# Swapping residues in a minibinder against NrdI

The target is the NrdI protein: MKPIRILFISIEGNTRNFITHLTQFAEKQHSEDSEKPLIEATEISEQSDFEKETKDYFCFVPTYLDGGNGIDTGVKELMTNVMGEYIAYSTNRNHLIGVVGSGNKNFNEQYCLTAKRYASDYEAPFLADYELRGVPRDEPRVYNALLERLTEVVAEEA

The starting binder is: MSEMDQLLRRLLDVFYRIREERTPEDVAEMRRIVDQLAPFAPKPIFVHMLVEYLREYGTADPEQVVRKLERYLAARAQ

Predicted starting complex, target first:
Amino acid sequence: MKPIRILFISIEGNTRNFITHLTQFAEKQHSEDSEKPLIEATEISEQSDFEKETKDYFCFVPTYLDGGNGIDTGVKELMTNVMGEYIAYSTNRNHLIGVVGSGNKNFNEQYCLTAKRYASDYEAPFLADYELRGVPRDEPRVYNALLERLTEVVAEEA
Amino acid sequence: MSEMDQLLRRLLDVFYRIREERTPEDVAEMRRIVDQLAPFAPKPIFVHMLVEYLREYGTADPEQVVRKLERYLAARAQ
Repeated sequence: MKPIRILFISIEGNTRNFITHLTQFAEKQHSEDSEKPLIEATEISEQSDFEKETKDYFCFVPTYLDGGNGIDTGVKELMTNVMGEYIAYSTNRNHLIGVVGSGNKNFNEQYCLTAKRYASDYEAPFLADYELRGVPRDEPRVYNALLERLTEVVAEEA
Repeated sequence: MSEMDQLLRRLLDVFYRIREERTPEDVAEMRRIVDQLAPFAPKPIFVHMLVEYLREYGTADPEQVVRKLERYLAARAQ
């Protein structure tokens, strides 16, 4: 089975922490059943270069705390859309097969807003969410959502 | 230190001065440095986005530019 490829951005370390645990969960699944894919995750940050993606990937993105699409008070906030710029680069949007969001539900309508915007803008499904850094029960739920989506994509190509 | 890193450090120094007192000379120096950074775009993402930002907004929010440059340069030193 091809690995589950993830591109993610982490602002406060929460996403990186969840991805680490999700990757360990995938390793355990694979060790018990070789049909369960491993995860290959790559962190995107302002330090990264733009690269052309040639294989299908999932995007994990938290809700940004500062800024967004617009300027309400005059000057746009720098560096608030790094992952969005990456997906828009070259043909990268053509390989995005799903988005997972995270955030703090105490912010109500702001919860997962960035991920939902990406899903809409790049026409990829919003597959799952988790709060903050996640909890252990989020791992199987998110993993299975990714696997289900990957299975759909592979079946459509057949 | 790479040429790109030298330019980013010079840009930070210019913005420290602009934050204290904005002068036409420092604005002109900022613009020259931005033109020298532009050939490095689109790599890395930081430089690409910084050049776009400064060409559009210039010195409108010098505190933000200082914060982002300090954070970026500190991360590279790690």

All structures and outcomes here are computed rather than measured, so they may be mistaken.

## Val47 to Ala, Met49 to Asn

Q: What happens when the binder changes Val47 to Ala and Met49 to Asn?

A: The design comes out behind its parent, the starting binder, in the prediction. Val47 has no lasting contact, but Met49 lies against target Met79, Val82 and Glu85, a partly greasy patch that may not suit short, polar Asn. The variant cannot be placed reliably, so its contacts are unknown.

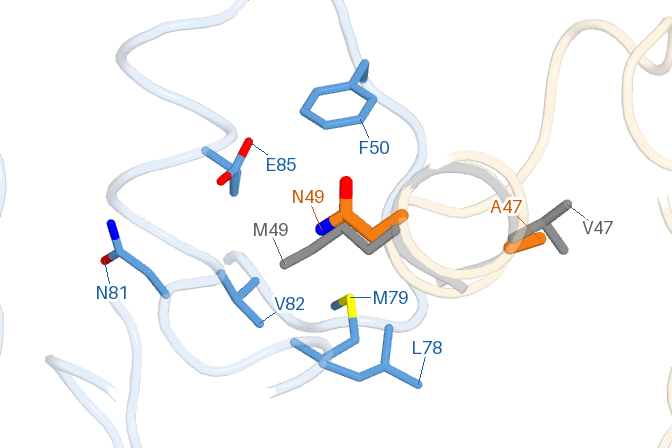
Met49 to Asn and Val47 to Ala, old side chains gray and new orange, with target Met79, Val82 and Glu85 in blue. Only one of the repeated predictions is pictured each time, with dashes for its possible hydrogen bonds; the text counts only contacts that most of the models share.

## Ile45 to Arg, Phe46 to Met

Q: How do Ile45 to Arg and Phe46 to Met fare?

A: They are far inferior by the score. Binder Ile45 nestles among target Glu46, Ser48, Asp49, Phe50 and Val82, while binder Phe46 meets target Glu46 and Met79. No dependable pose emerges, and burying a charged Arg is one plausible cause.

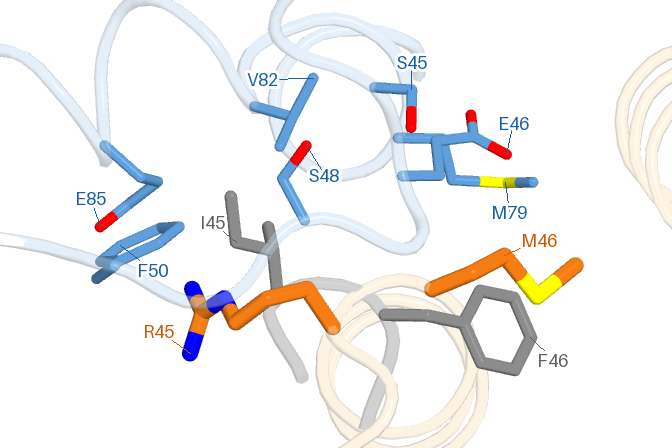
Ile45 to Arg and Phe46 to Met, with target Phe50, Met79 and Val82.

## Ile45 to Tyr, Tyr53 to Glu

Q: What about Ile45 to Tyr with Tyr53 to Glu?

A: This design falls far behind in the prediction, and its placement is uncertain. Tyr may crowd the space Ile45 fills, while Glu puts a charge where binder Tyr53 touches the hydrophobic target residues Val75 and Leu78.

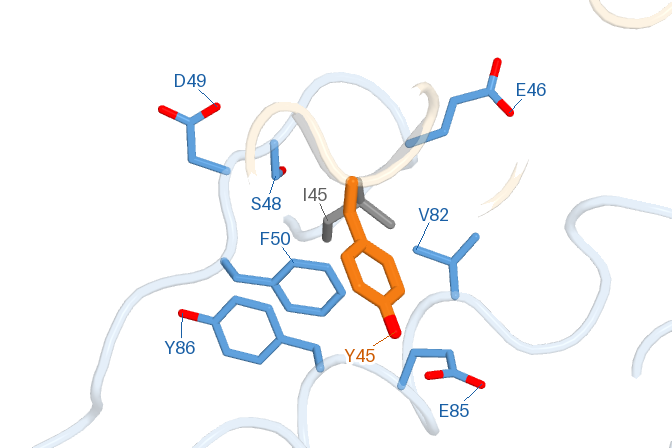
Ile45 to Tyr, overlaid on the parent's pose, with target Phe50 and Val82.

## Lys43 to Gln, Ile45 to His

Q: Where do Lys43 to Gln and Ile45 to His leave the binder?

A: It is far inferior by the score, with no trustworthy pose. Gln removes a positive charge beside target Asp49, and His brings a polar ring to Ile45's partly hydrophobic site. Either could matter.

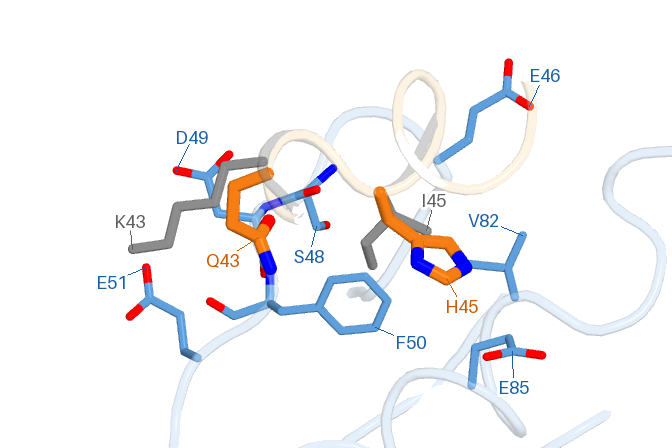
Ile45 to His and Lys43 to Gln, overlaid on the parent's pose, with target Asp49 and Phe50.

## Pro44 to Ser, Glu52 to Gly

Q: What follows from Pro44 to Ser and Glu52 to Gly?

A: The design comes out far ahead in the prediction and becomes the parent. Binder loop residue 44 only grazes the target before and after, and residue 52 has no lasting contact.

Their neighbors shift, however. Binder Lys43 gains a backbone hydrogen bond with target Phe50, His48 a hydrogen bond to target Glu85, and Met49 a contact with target Asn81. Binder Pro42 loosens from target Phe50, and Ile45 loses target Glu46 and its backbone bond with target Ser48. Removing rigid proline may let the loop settle differently, though neither swap is tested alone.

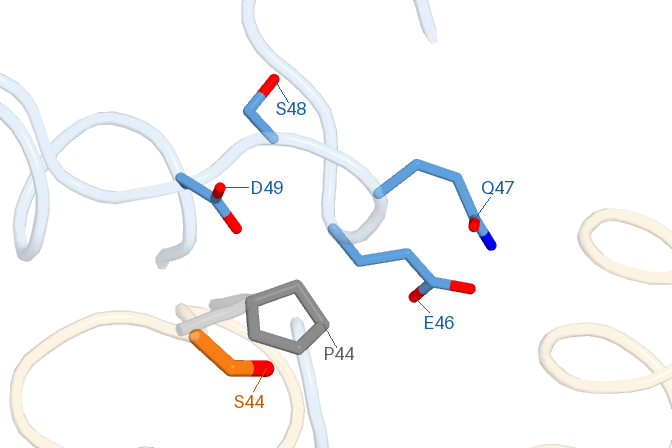
Pro44 to Ser, with target Glu46 through Asp49.

## Lys43 to Asn, Tyr72 to Asn

Q: How does this parent respond to Lys43 to Asn and Tyr72 to Asn?

A: The variant is far inferior by the score and cannot be positioned with confidence. Short, neutral Asn may replace neither binder Lys43 against target Asp49 nor the Tyr72 ring against target Glu46 and Gln47.

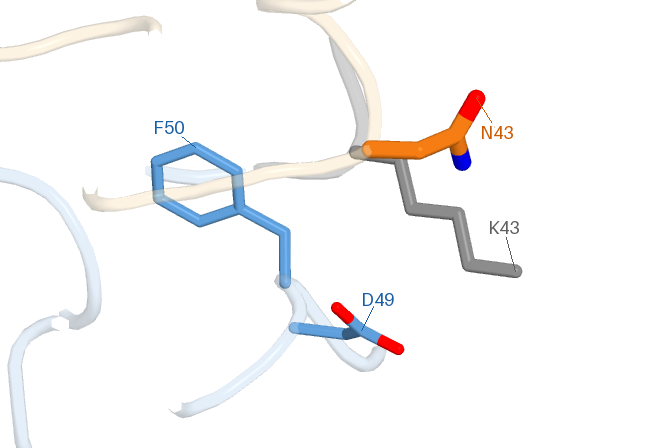
Lys43 to Asn, with target Asp49 and Phe50.

## Lys43 to Val, His48 to Ile

Q: What do Lys43 to Val and His48 to Ile do?

A: They put the design far behind in the prediction, its pose unresolved. Val offers target Asp49 no opposite charge, and Ile cannot make His48's hydrogen bond to target Glu85, which may explain the drop.

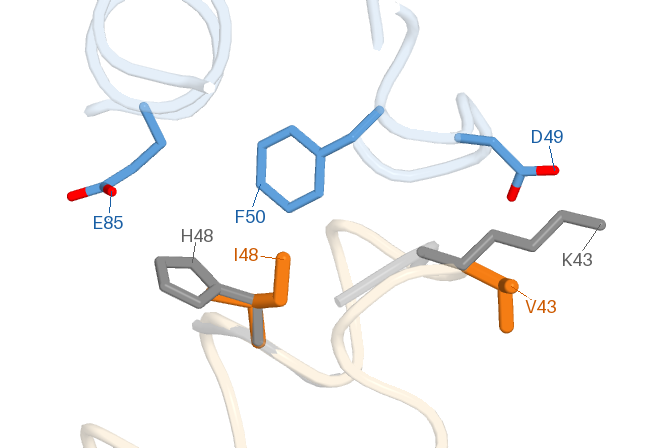
His48 to Ile and Lys43 to Val, overlaid on the parent's pose, with target Asp49, Phe50 and Glu85.

## Tyr53 to His, Tyr72 to Phe

Q: How do Tyr53 to His and Tyr72 to Phe compare with the parent?

A: The design is superior by the score, and both swaps carry forward. Binder His53 keeps target Leu78 but gives up Val75. Binder Phe72 still rests against target Glu46 and Gln47 and adds a hydrogen bond from its backbone to Gln47, while binder Ile45 reaches target Tyr86. The Tyr72 hydroxyl seems dispensable, but the credit cannot be divided.

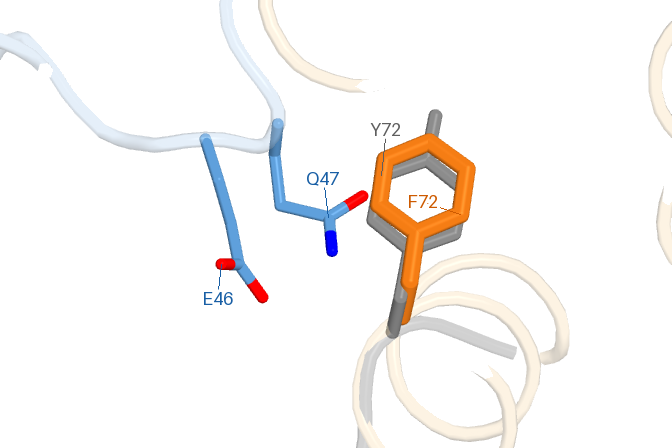
Tyr72 to Phe, with target Glu46 and Gln47.

## Ile45 to Tyr, Ala60 to Gln

Q: What if Ile45 to Tyr is paired with Ala60 to Gln?

A: The pair lands far behind in the prediction, without a reliable pose. Binder Ala60 only brushes target Val75, so suspicion falls more on bulky Tyr, which may not fit among target Phe50, Val82 and Tyr86.

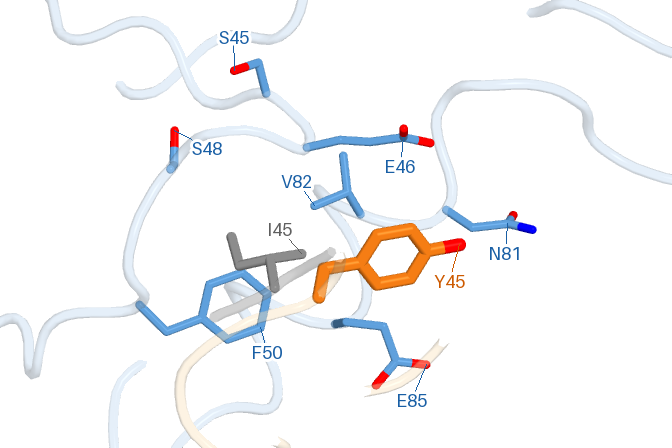
Ile45 to Tyr, with target Ser48, Phe50 and Val82.

## Ser44 to Met, Phe72 to Ser

Q: What comes of Ser44 to Met and Phe72 to Ser?

A: By the score, the result is inferior. Binder Met44 stays peripheral, and Ser72 hydrogen-bonds to target Gln47 but loses the ring's packing. Binder Lys68 picks up target Met79 while losing its salt bridge to target Glu77 and its hydrogen bond to target Leu78. Backbone bonds to target Glu46 and Ser48 are gained, apparently without compensating.

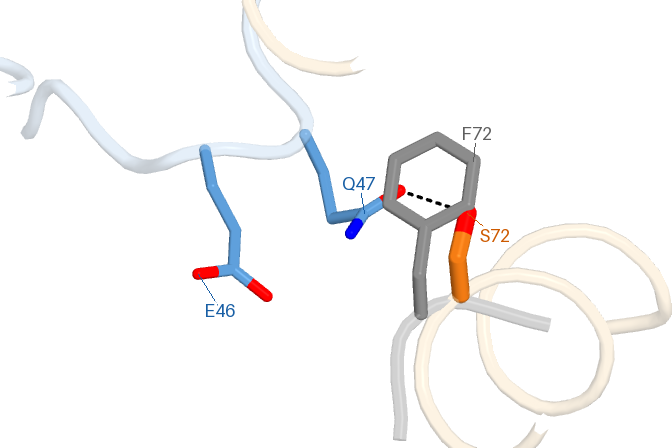
Phe72 to Ser, with target Glu46 and Gln47.

## Ser44 to Tyr, Phe72 to Trp

Q: And Ser44 to Tyr with Phe72 to Trp?

A: This design comes out far behind in the prediction. Binder Tyr44 leans on target Asp49, while Trp72 keeps target Gln47 but loses Glu46. Binder Lys68 trades its bonds to target Glu77 and Leu78 for a salt bridge to Glu46 and contact with Met79, and binder Ala75 leaves target Gln47. The larger ring at 72 may displace the fourth helix.

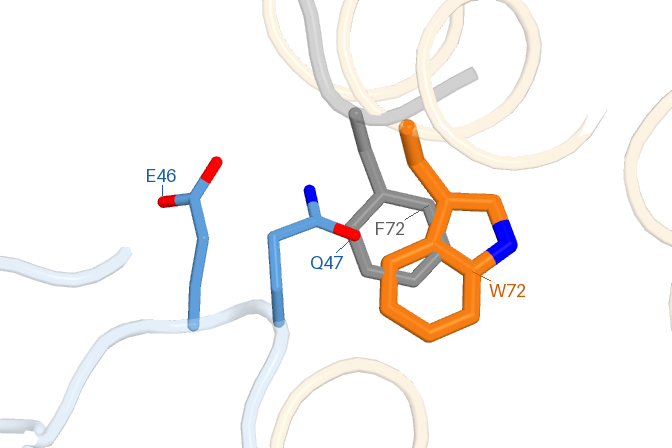
Phe72 to Trp, with target Glu46 and Gln47.

## Ala38 to Glu, Ser44 to Pro

Q: What is the effect of Ala38 to Glu and Ser44 to Pro?

A: The design is far inferior by the score. Binder residue 38 has no lasting contact, and 44 hardly any. Backbone bonds to target Glu46 and Ser48 form, but binder Lys43 loses its bond with target Phe50, and His48 lets go of target Glu85. This largely reverses the earlier shift, supporting the inference that proline holds the loop unfavorably.

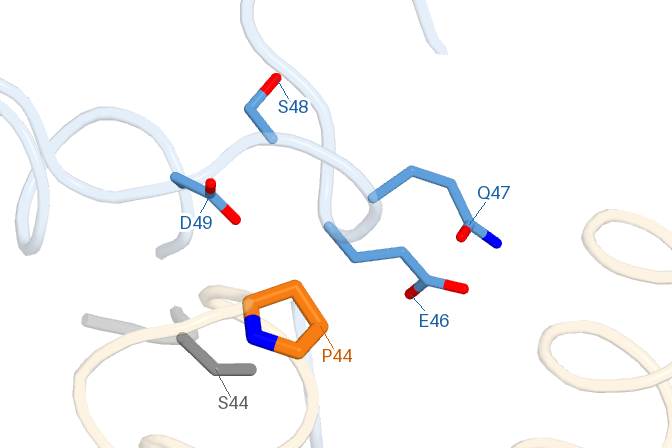
Ser44 to Pro, with target Glu46 through Asp49.

## Pro42 to Asp, Lys68 to Pro

Q: How do Pro42 to Asp and Lys68 to Pro turn out?

A: They come out about level in the prediction, and the parent stays. Binder residue 42 remains marginal. Binder Pro68 touches target Leu78 but loses the hydrogen bond to it and the salt bridge to target Glu77, and binder Gln64 loses its bonds to target Lys76 and Leu78. The contacts do not explain why this costs so little.

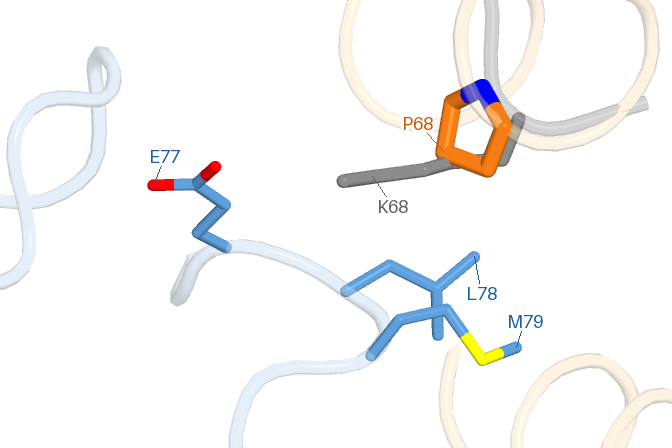
Lys68 to Pro, with target Glu77, Leu78 and Met79.

## His48 to Arg, Tyr57 to Trp

Q: What happens with His48 to Arg and Tyr57 to Trp?

A: The prediction puts this design behind. Binder Arg48 keeps target Phe50 and forms a salt bridge with Glu85. Binder Trp57 keeps target Val75 but exchanges Lys76 for Gly70, and binder Phe72 loses its backbone bond to target Gln47. A new salt bridge does not guarantee a gain.

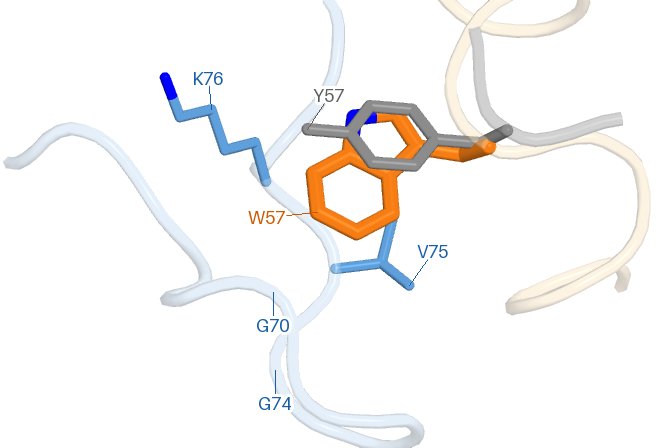
Tyr57 to Trp, with target Gly70, Val75 and Lys76.

## Phe46 to Lys, Phe72 to Asp

Q: Where do Phe46 to Lys and Phe72 to Asp lead?

A: The variant is far inferior by the score and has no credible pose. Charges replace two binder rings, at 46 against target Glu46 and Met79 and at 72 against target Glu46 and Gln47, probably sacrificing their packing.

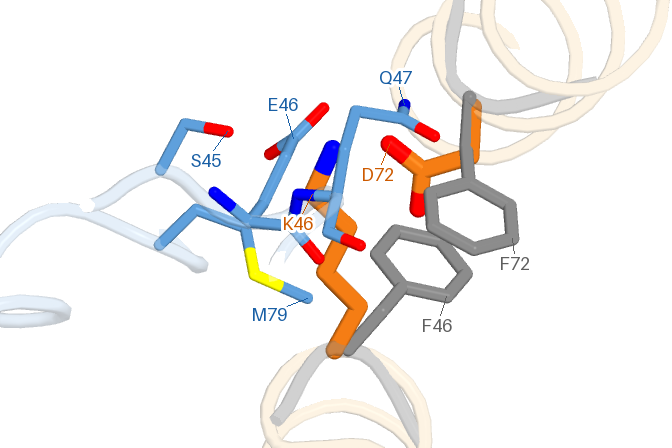
Phe46 to Lys and Phe72 to Asp, overlaid on the parent's pose, with target Glu46, Gln47 and Met79.

## Ile45 to Val, Phe72 to Lys

Q: How does the binder take Ile45 to Val and Phe72 to Lys?

A: It comes out far behind in the prediction. Binder Val45 keeps target Ser48 and Phe50 and gains a backbone bond with Ser48, but loses target Asp49, Val82 and Tyr86. Binder Lys72 only hydrogen-bonds to target Gln47. Thinner packing at both sites is a likely cause.

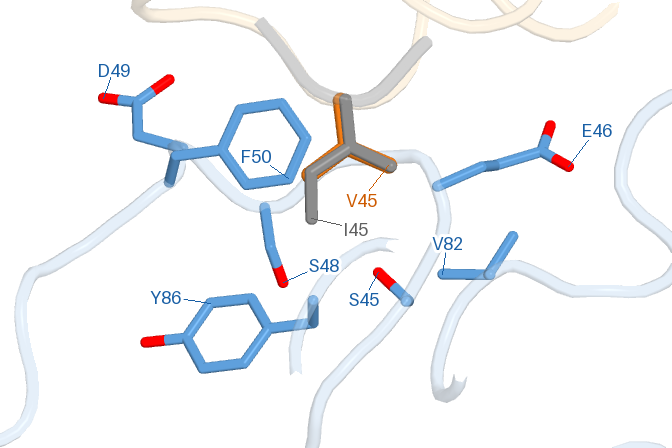
Ile45 to Val, with target Phe50, Val82 and Tyr86.

## Ser44 to Tyr, His48 to Tyr

Q: What results from Ser44 to Tyr and His48 to Tyr?

A: The design is far inferior by the score. Binder Tyr44 merely skims the target. Binder Tyr48 still meets target Phe50 and Glu85 but lacks the hydrogen bond to Glu85, and binder Phe72 loses its bond to target Gln47. These losses may contribute.

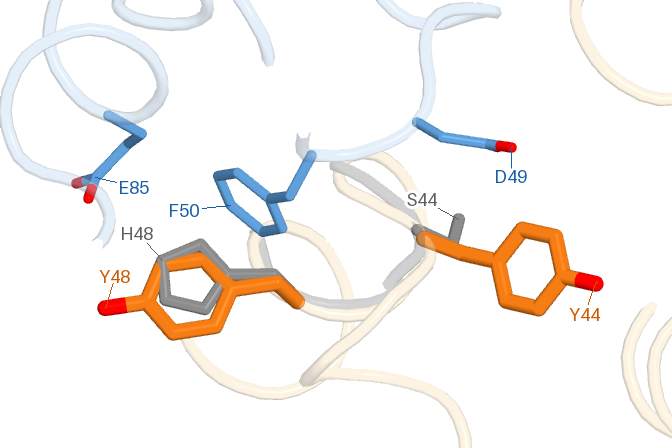
His48 to Tyr and Ser44 to Tyr, with target Asp49, Phe50 and Glu85.

## What NrdI wants from a binder

The best design, far ahead of the start in the prediction, carries Pro44 to Ser, Glu52 to Gly, Tyr53 to His and Tyr72 to Phe.

Its sequence is: MSEMDQLLRRLLDVFYRIREERTPEDVAEMRRIVDQLAPFAPKSIFVHMLVGHLREYGTADPEQVVRKLERFLAARAQ

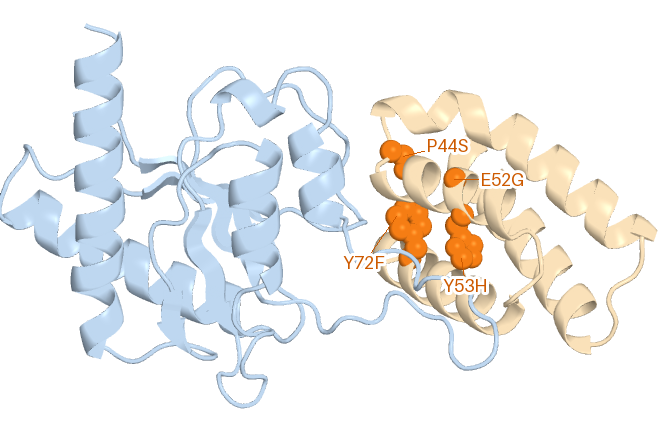
The final complex, target pale blue and binder pale orange, with side chains that differ from the start as orange spheres.

Because the swaps come in pairs, each positional preference is an inference. The predictions favor a hydrophobic center on the binder: Ile45 against target Phe50, Val82 and Tyr86, with Phe46 and Met49 over target Met79. Around it they favor binder Lys43 beside target Asp49, His48 hydrogen-bonded to target Glu85, His53 against target Leu78, a Phe72 ring across target Glu46 and Gln47, and a small Ser at loop position 44. The polar bonds of binder Gln64 and Lys68 appear less essential.

The predictions disfavor designs with proline or bulky residues at 44, smaller, aromatic or charged replacements for Ile45, neutral replacements for Lys43, and Ile, Arg or Tyr at 48. They also disfavor Lys at 46, Asn at 49, and small polar, charged or oversized side chains at 72.